The target is a nuclear transport factor 2 family protein from Dyadobacter, possibly a single domain of it.

Target sequence: MIDMKQFSNEWIEAWNDHDIEKILSHYSEDIEFYSPIIKQLGTNSEGVIRDKNTLKDYFQKALGLYPDLFFNLHEILVGTESLILFYSSVNNKKSAEFMQFDQEGKINFVRAHYN

The binder is a 120-residue nanobody, numbered sequentially along its chain.

Starting sequence: QVQLQESGGGLVQAGGSLRLSCAASGSIPTINLLDWDRQAPGKQRELVATINKKGKTIYADSVKGRFTISRDNAKNTVYLQMNSLKPEDTAVYYCNAFSSDDIGDVTVYWGQGTQVTVSS

The site spans two helical stretches of the target, around L41 and from D57 to L65, along with nearby loops and strands. It mixes hydrophobic side chains with charged ones such as K61, D68 and K93. All structures and outcomes here are computed predictions, untested by experiment. Each mutant is compared with the working design, the best one so far.

## Mutant 1: V106I

V106I, in CDR3, leaves predicted binding essentially unchanged. Valine packs against the target's L41 and hydrogen bonds to Q40 through its backbone. The larger isoleucine does both and also touches Q40, L65 and Y66, but the binder's F98 loses contact with target K61, possibly offsetting the gain. Valine stays.

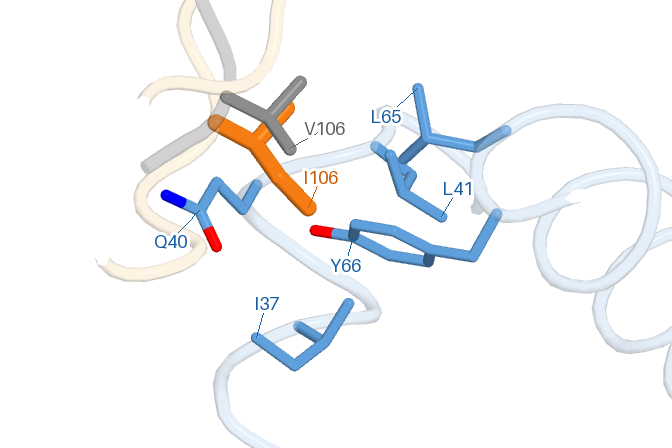
V106I beside target I37, Q40, L41, L65 and Y66, with the old side chain gray, the new one orange and target residues blue. The close-ups each come from a single predicted structure, whose polar contacts are dashed; only those that persist from model to model count as bonds in the text.

## Mutant 2: K56R

K56R, in CDR2, is predicted to be neutral and is not kept. The lysine has no stable contact with the target, and arginine only grazes its H18 and L63. This position probably lies too far out for a swap between positive residues to matter.

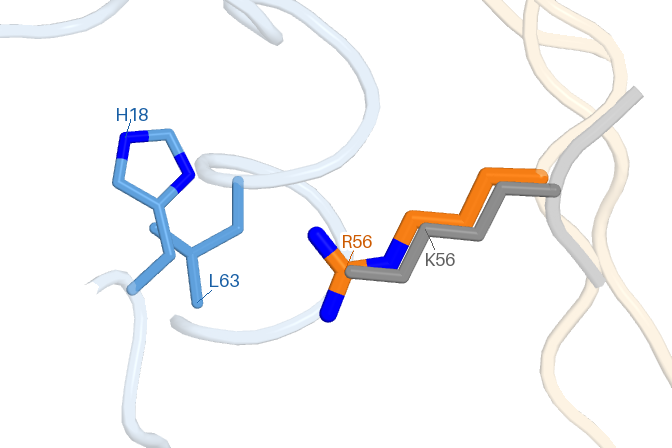
K56R with target H18 and L63.

## Mutant 3: N52M+G104H

N52M+G104H is expected to hurt badly, and no reliable pose emerges. In CDR2, N52 sits against the target's G64 and hydrogen bonds to its backbone, a bond methionine cannot replicate. In CDR3, G104 bonds to target Y66 through its backbone, where histidine may be too bulky. Either replacement could be responsible.

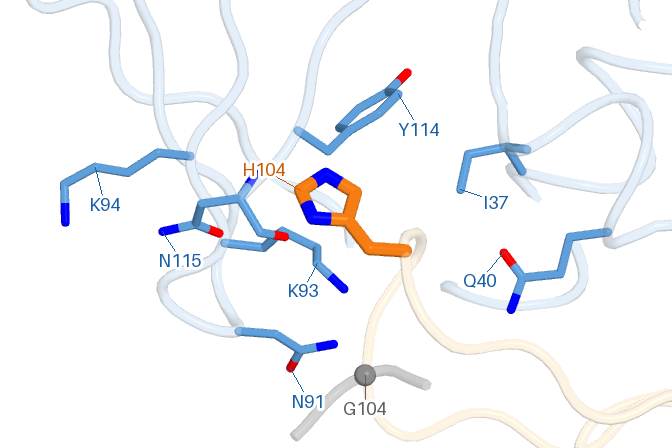
G104H, laid onto the earlier design's pose, near target I37, Q40, N91, K93 and Y114.

## Mutant 4: N52Y

With N52Y alone, predicted binding is reduced, and the pose is again uncertain. The target's G64 has no side chain, leaving its backbone accessible to a short amide. A tyrosine is probably too long to make the same bond.

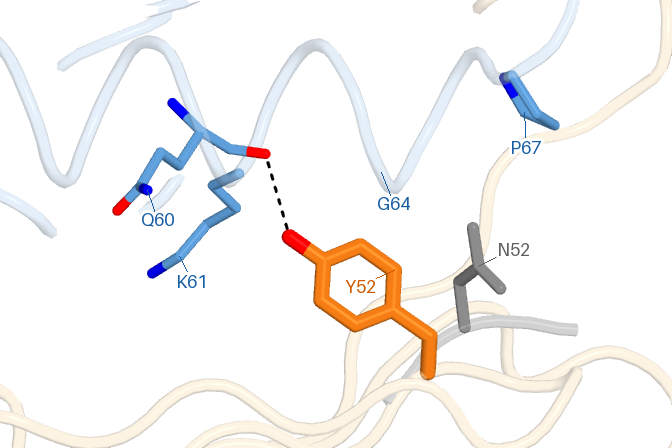
N52Y with target Q60, K61, G64 and P67.

## Mutant 5: L33V

L33V, in CDR1, is predicted to be strongly deleterious. Leucine lies across the target's K61, G64 and L65, whereas the mutant cannot be placed with confidence. Valine is also hydrophobic, but may be too short to cover this helix face.

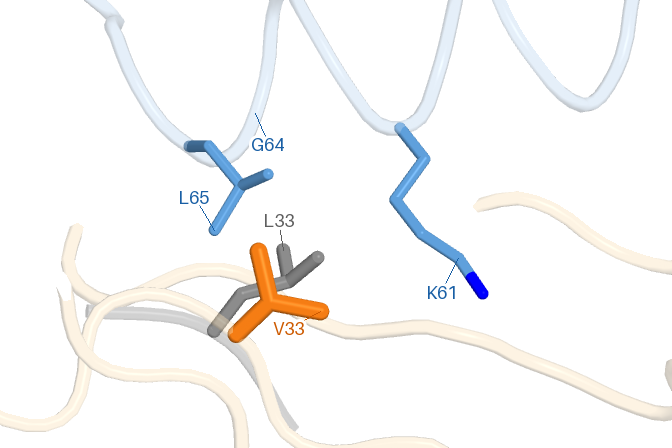
L33V with target K61, G64 and L65.

## Mutant 6: D101S+D102G

D101S+D102G improves predicted binding and becomes the working design. Neither CDR3 aspartate holds a lasting contact. After the replacements, the backbone of S101 hydrogen bonds to the target's N91, and that of G102 to Y66. The binder's S100 also bonds to Y66, while G104 lets go of it. Small, uncharged residues may help the loop settle, though their separate contributions are unknown.

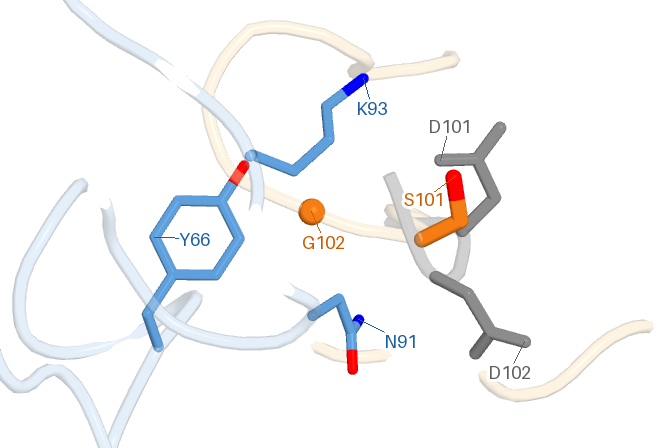
D101S+D102G near target Y66, N91 and K93, with the old binder laid onto the new pose.

## Mutant 7: D35K+S101T

Predicted binding is sharply reduced by D35K+S101T, and the pose is unreliable. The binder's D35, in CDR1, forms a salt bridge with target K61, so a lysine would turn attraction into repulsion. That is the likelier cause, but threonine's branch could also disturb the backbone bond from position 101 to target N91.

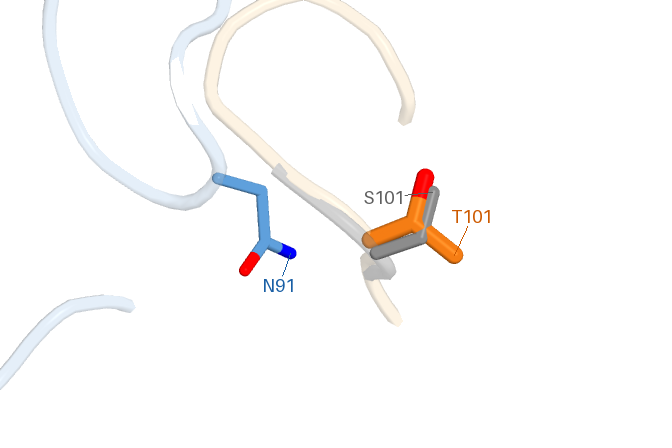
S101T with target N91.

## Mutant 8: D105F+V108I

D105F+V108I, both in CDR3, is expected to hurt considerably. D105 only brushes the target's Q40 and K93, while V108 packs against L41. A phenyl ring may suit those polar neighbors poorly, or isoleucine may crowd L41. Without a dependable pose, the cause remains open.

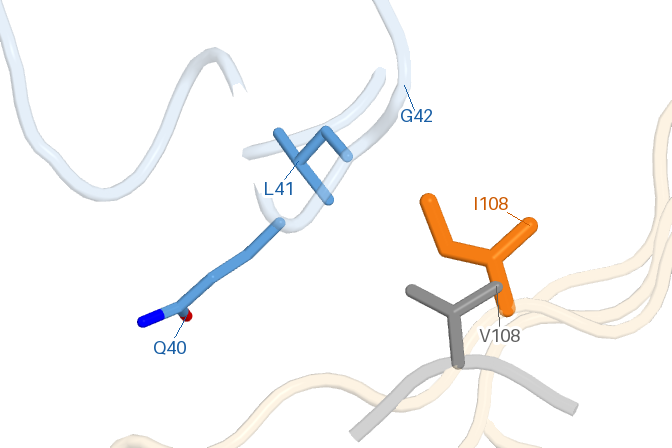
V108I with target Q40, L41 and G42.

## Mutant 9: V108P

V108P is predicted to be beneficial and is carried forward. Proline gives up valine's contact with the target's L41 and only skims Q40. Elsewhere, binder L47 regains contact with target D57 and V106 packs against Q40, while the binder's N32, K53 and F98 lose contacts. These trades do not explain the gain; proline may stiffen CDR3 in a useful shape.

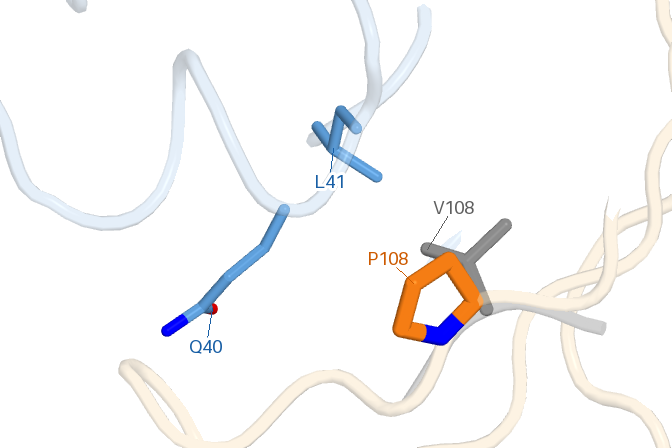
V108P with target Q40 and L41.

## Mutant 10: I31M+I58N

I31M+I58N is expected to help, and both replacements join the working design. Position 31, in CDR1, makes no persistent contact before or after. In CDR2, I58 rests against the target's Q60, and asparagine hydrogen bonds to it instead. Pairing two amides is a plausible source of the gain, although I58N is not tried alone.

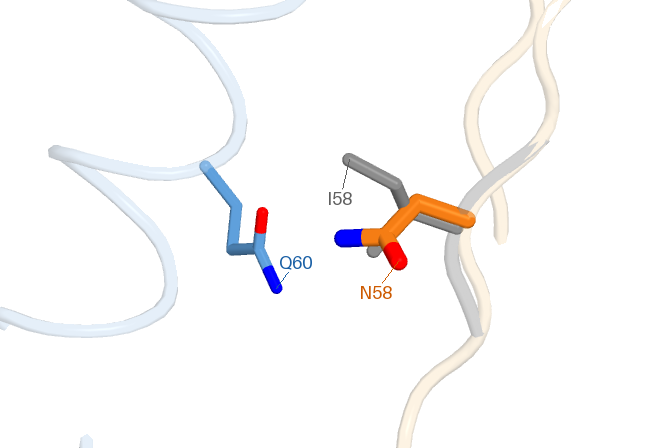
I58N with target Q60.

## Mutant 11: L33N+G104A

L33N+G104A greatly reduces predicted binding. Asparagine keeps leucine's contact with target L65 but loses K61 and G64. Alanine packs against I37 and Y114, which glycine only grazed, and makes a backbone bond to Q40, while the binder's neighboring I103 loses target F71. Given the L33V result, losing leucine could be enough, but alanine may also displace the loop.

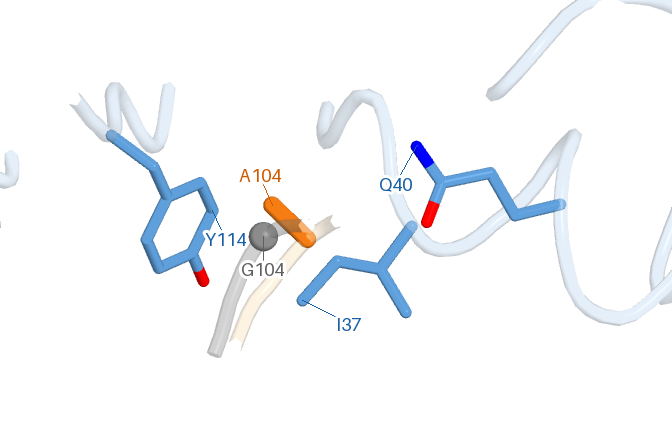
G104A with target I37, Q40 and Y114.

## Mutant 12: V106F+P108Q

V106F+P108Q is predicted to be highly deleterious. Phenylalanine preserves valine's contacts with the target's Q40 and adds L41, while glutamine finds no steady partner. In the framework, L47 loses target D57 and K61, and W110 loses L41. The large ring, the loss of proline, or both may shift the nanobody's seating.

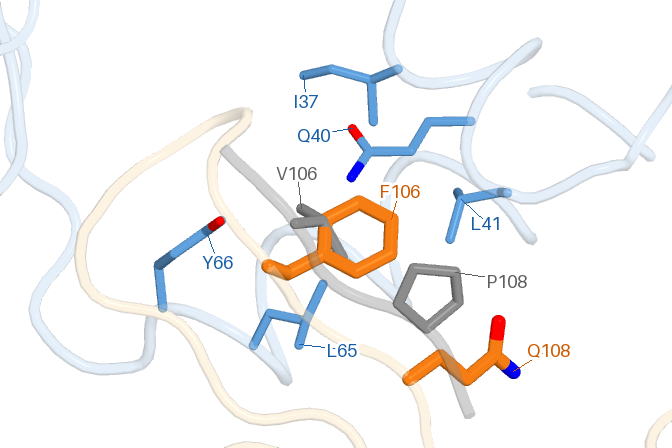
V106F+P108Q with target I37, Q40, L41, L65 and Y66.

## Mutant 13: L33Y+N52D

Predicted binding falls steeply with L33Y+N52D. Tyrosine touches the same target residues as leucine: K61, G64 and L65. Aspartate stays against G64 but loses the hydrogen bond, presumably because it cannot donate one to a backbone carbonyl. That loss is the visible defect, though tyrosine's bulk may contribute.

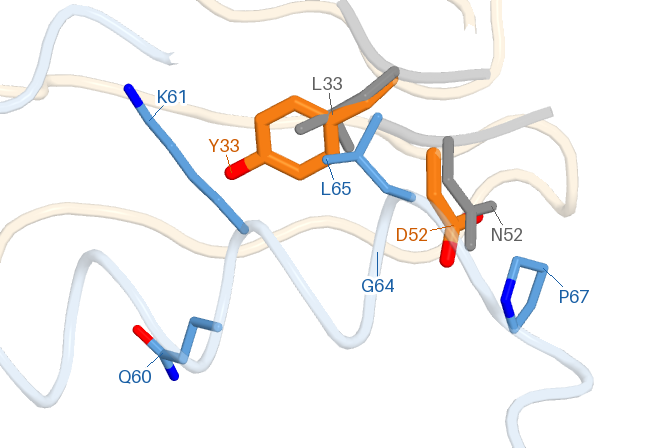
L33Y+N52D with target Q60, K61, G64, L65 and P67.

## Mutant 14: L33G+S101G

L33G+S101G is expected to hurt severely. G101 retains serine's backbone bond to the target's N91, but G33 loses K61 and G64 and scarcely reaches L65. Stripping the leucine from this helix face is the more likely explanation.

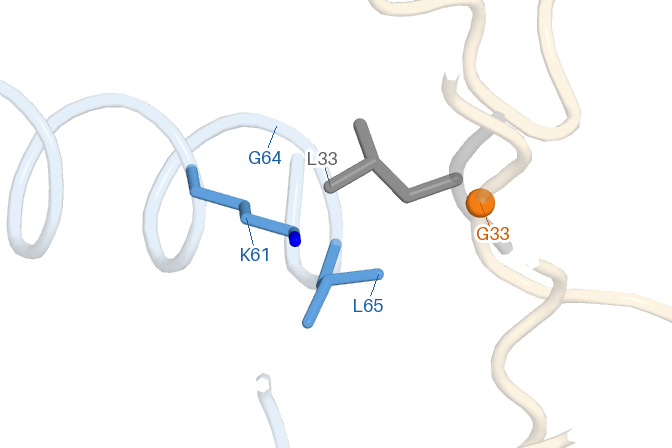
L33G with target K61, G64 and L65.

## Mutant 15: P29S+K56R+I103L+V106I

Predicted binding is improved by P29S+K56R+I103L+V106I, and all four are kept. Positions 29 and 56 have no stable target contact before or after. L103 retains isoleucine's packing with the target's Y66, F71 and Y114 and adds I37. I106 extends its packing from Q40 to I37, L41 and L65, while the backbone bond to Q40 passes to binder G104.

Fuller hydrophobic packing is a reasonable explanation. Still, V106I and K56R were each predicted to be neutral in the starting design, and no single replacement can be credited.

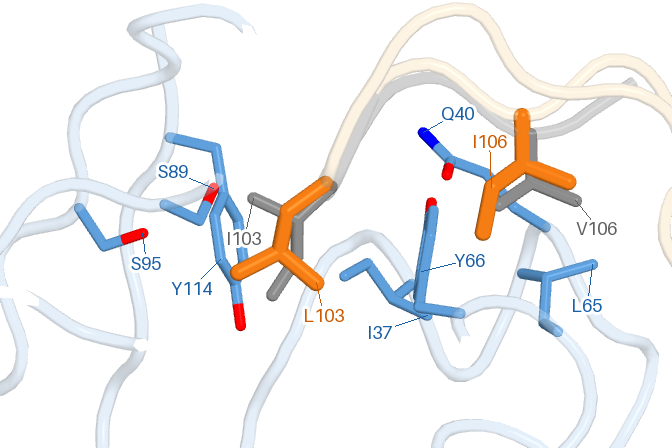
I103L+V106I with target I37, Q40, L65, Y66 and Y114.

## Mutant 16: N52Y+N58H+L103Y+I106T

N52Y+N58H+L103Y+I106T is predicted to be strongly deleterious and is dropped. New hydrogen bonds do form: Y52 to the target's Q60 backbone, H58 to D57 and Q60, Y103 to N91 and Y114, and T106 to Y66. However, position 52 loses its bond to G64 and position 106 loses I37. The binder's L33 also leaves G64, and K54 loses both P67 and its salt bridge with D68. The added bonds apparently cannot make up for these losses.

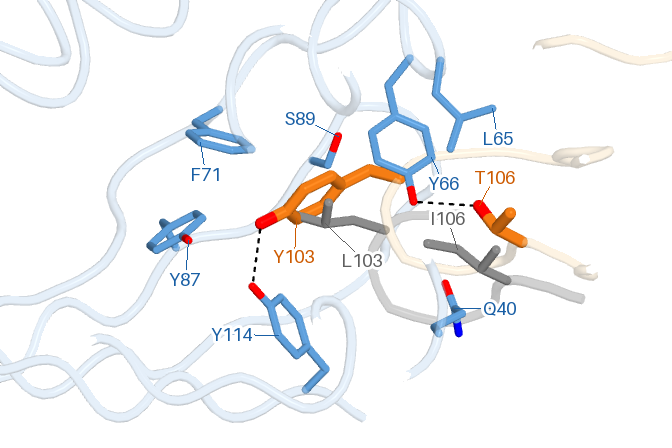
L103Y+I106T with target Q40, L65, Y66, F71 and Y114.

## What this target wants

The best design is mutant 15, carrying P29S, I31M, K56R, I58N, D101S, D102G, I103L, V106I and V108P. Its predicted binding is greatly improved over the start, and its interface is modelled with confidence.

Final sequence: QVQLQESGGGLVQAGGSLRLSCAASGSISTMNLLDWDRQAPGKQRELVATINKKGRTNYADSVKGRFTISRDNAKNTVYLQMNSLKPEDTAVYYCNAFSSSGLGDITPYWGQGTQVTVSS

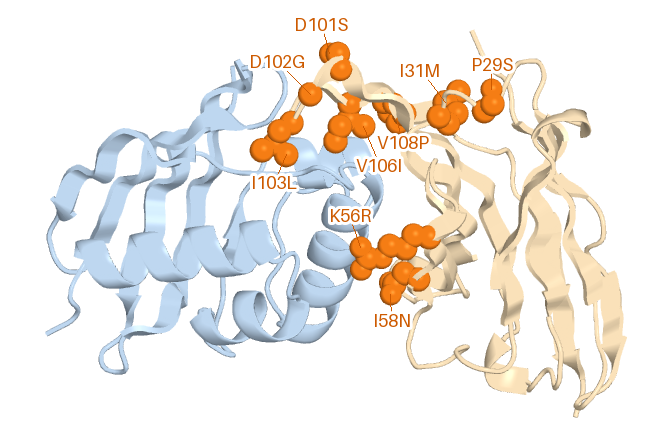
The final complex, with the target pale blue, the binder pale orange and side chains that differ from the start as orange spheres.

Along the target's helix, the predictions favor leucine at binder position 33, an amide at 52 for the G64 backbone, and aspartate at 35 opposite K61. The binder's K54 pairs with target D68, N58 meets Q60, and framework L47 and W110 add packing.

In CDR3, they favor small residues at 101, 102 and 104, whose backbones bond to target N91, Y66 and Q40, and proline at 108. Medium-sized aliphatic side chains at 103 and 106, together with F98, cover the hydrophobic surface of I37, L41, L65, Y66, F71 and Y114.

The predictions argue against shortening L33 or giving up N52's hydrogen bond. A positive charge at 35 and aromatic rings at 103 to 106 also look unfavorable, although these appear only alongside other replacements. Extra contacts alone are a poor guide, especially when they displace existing ones.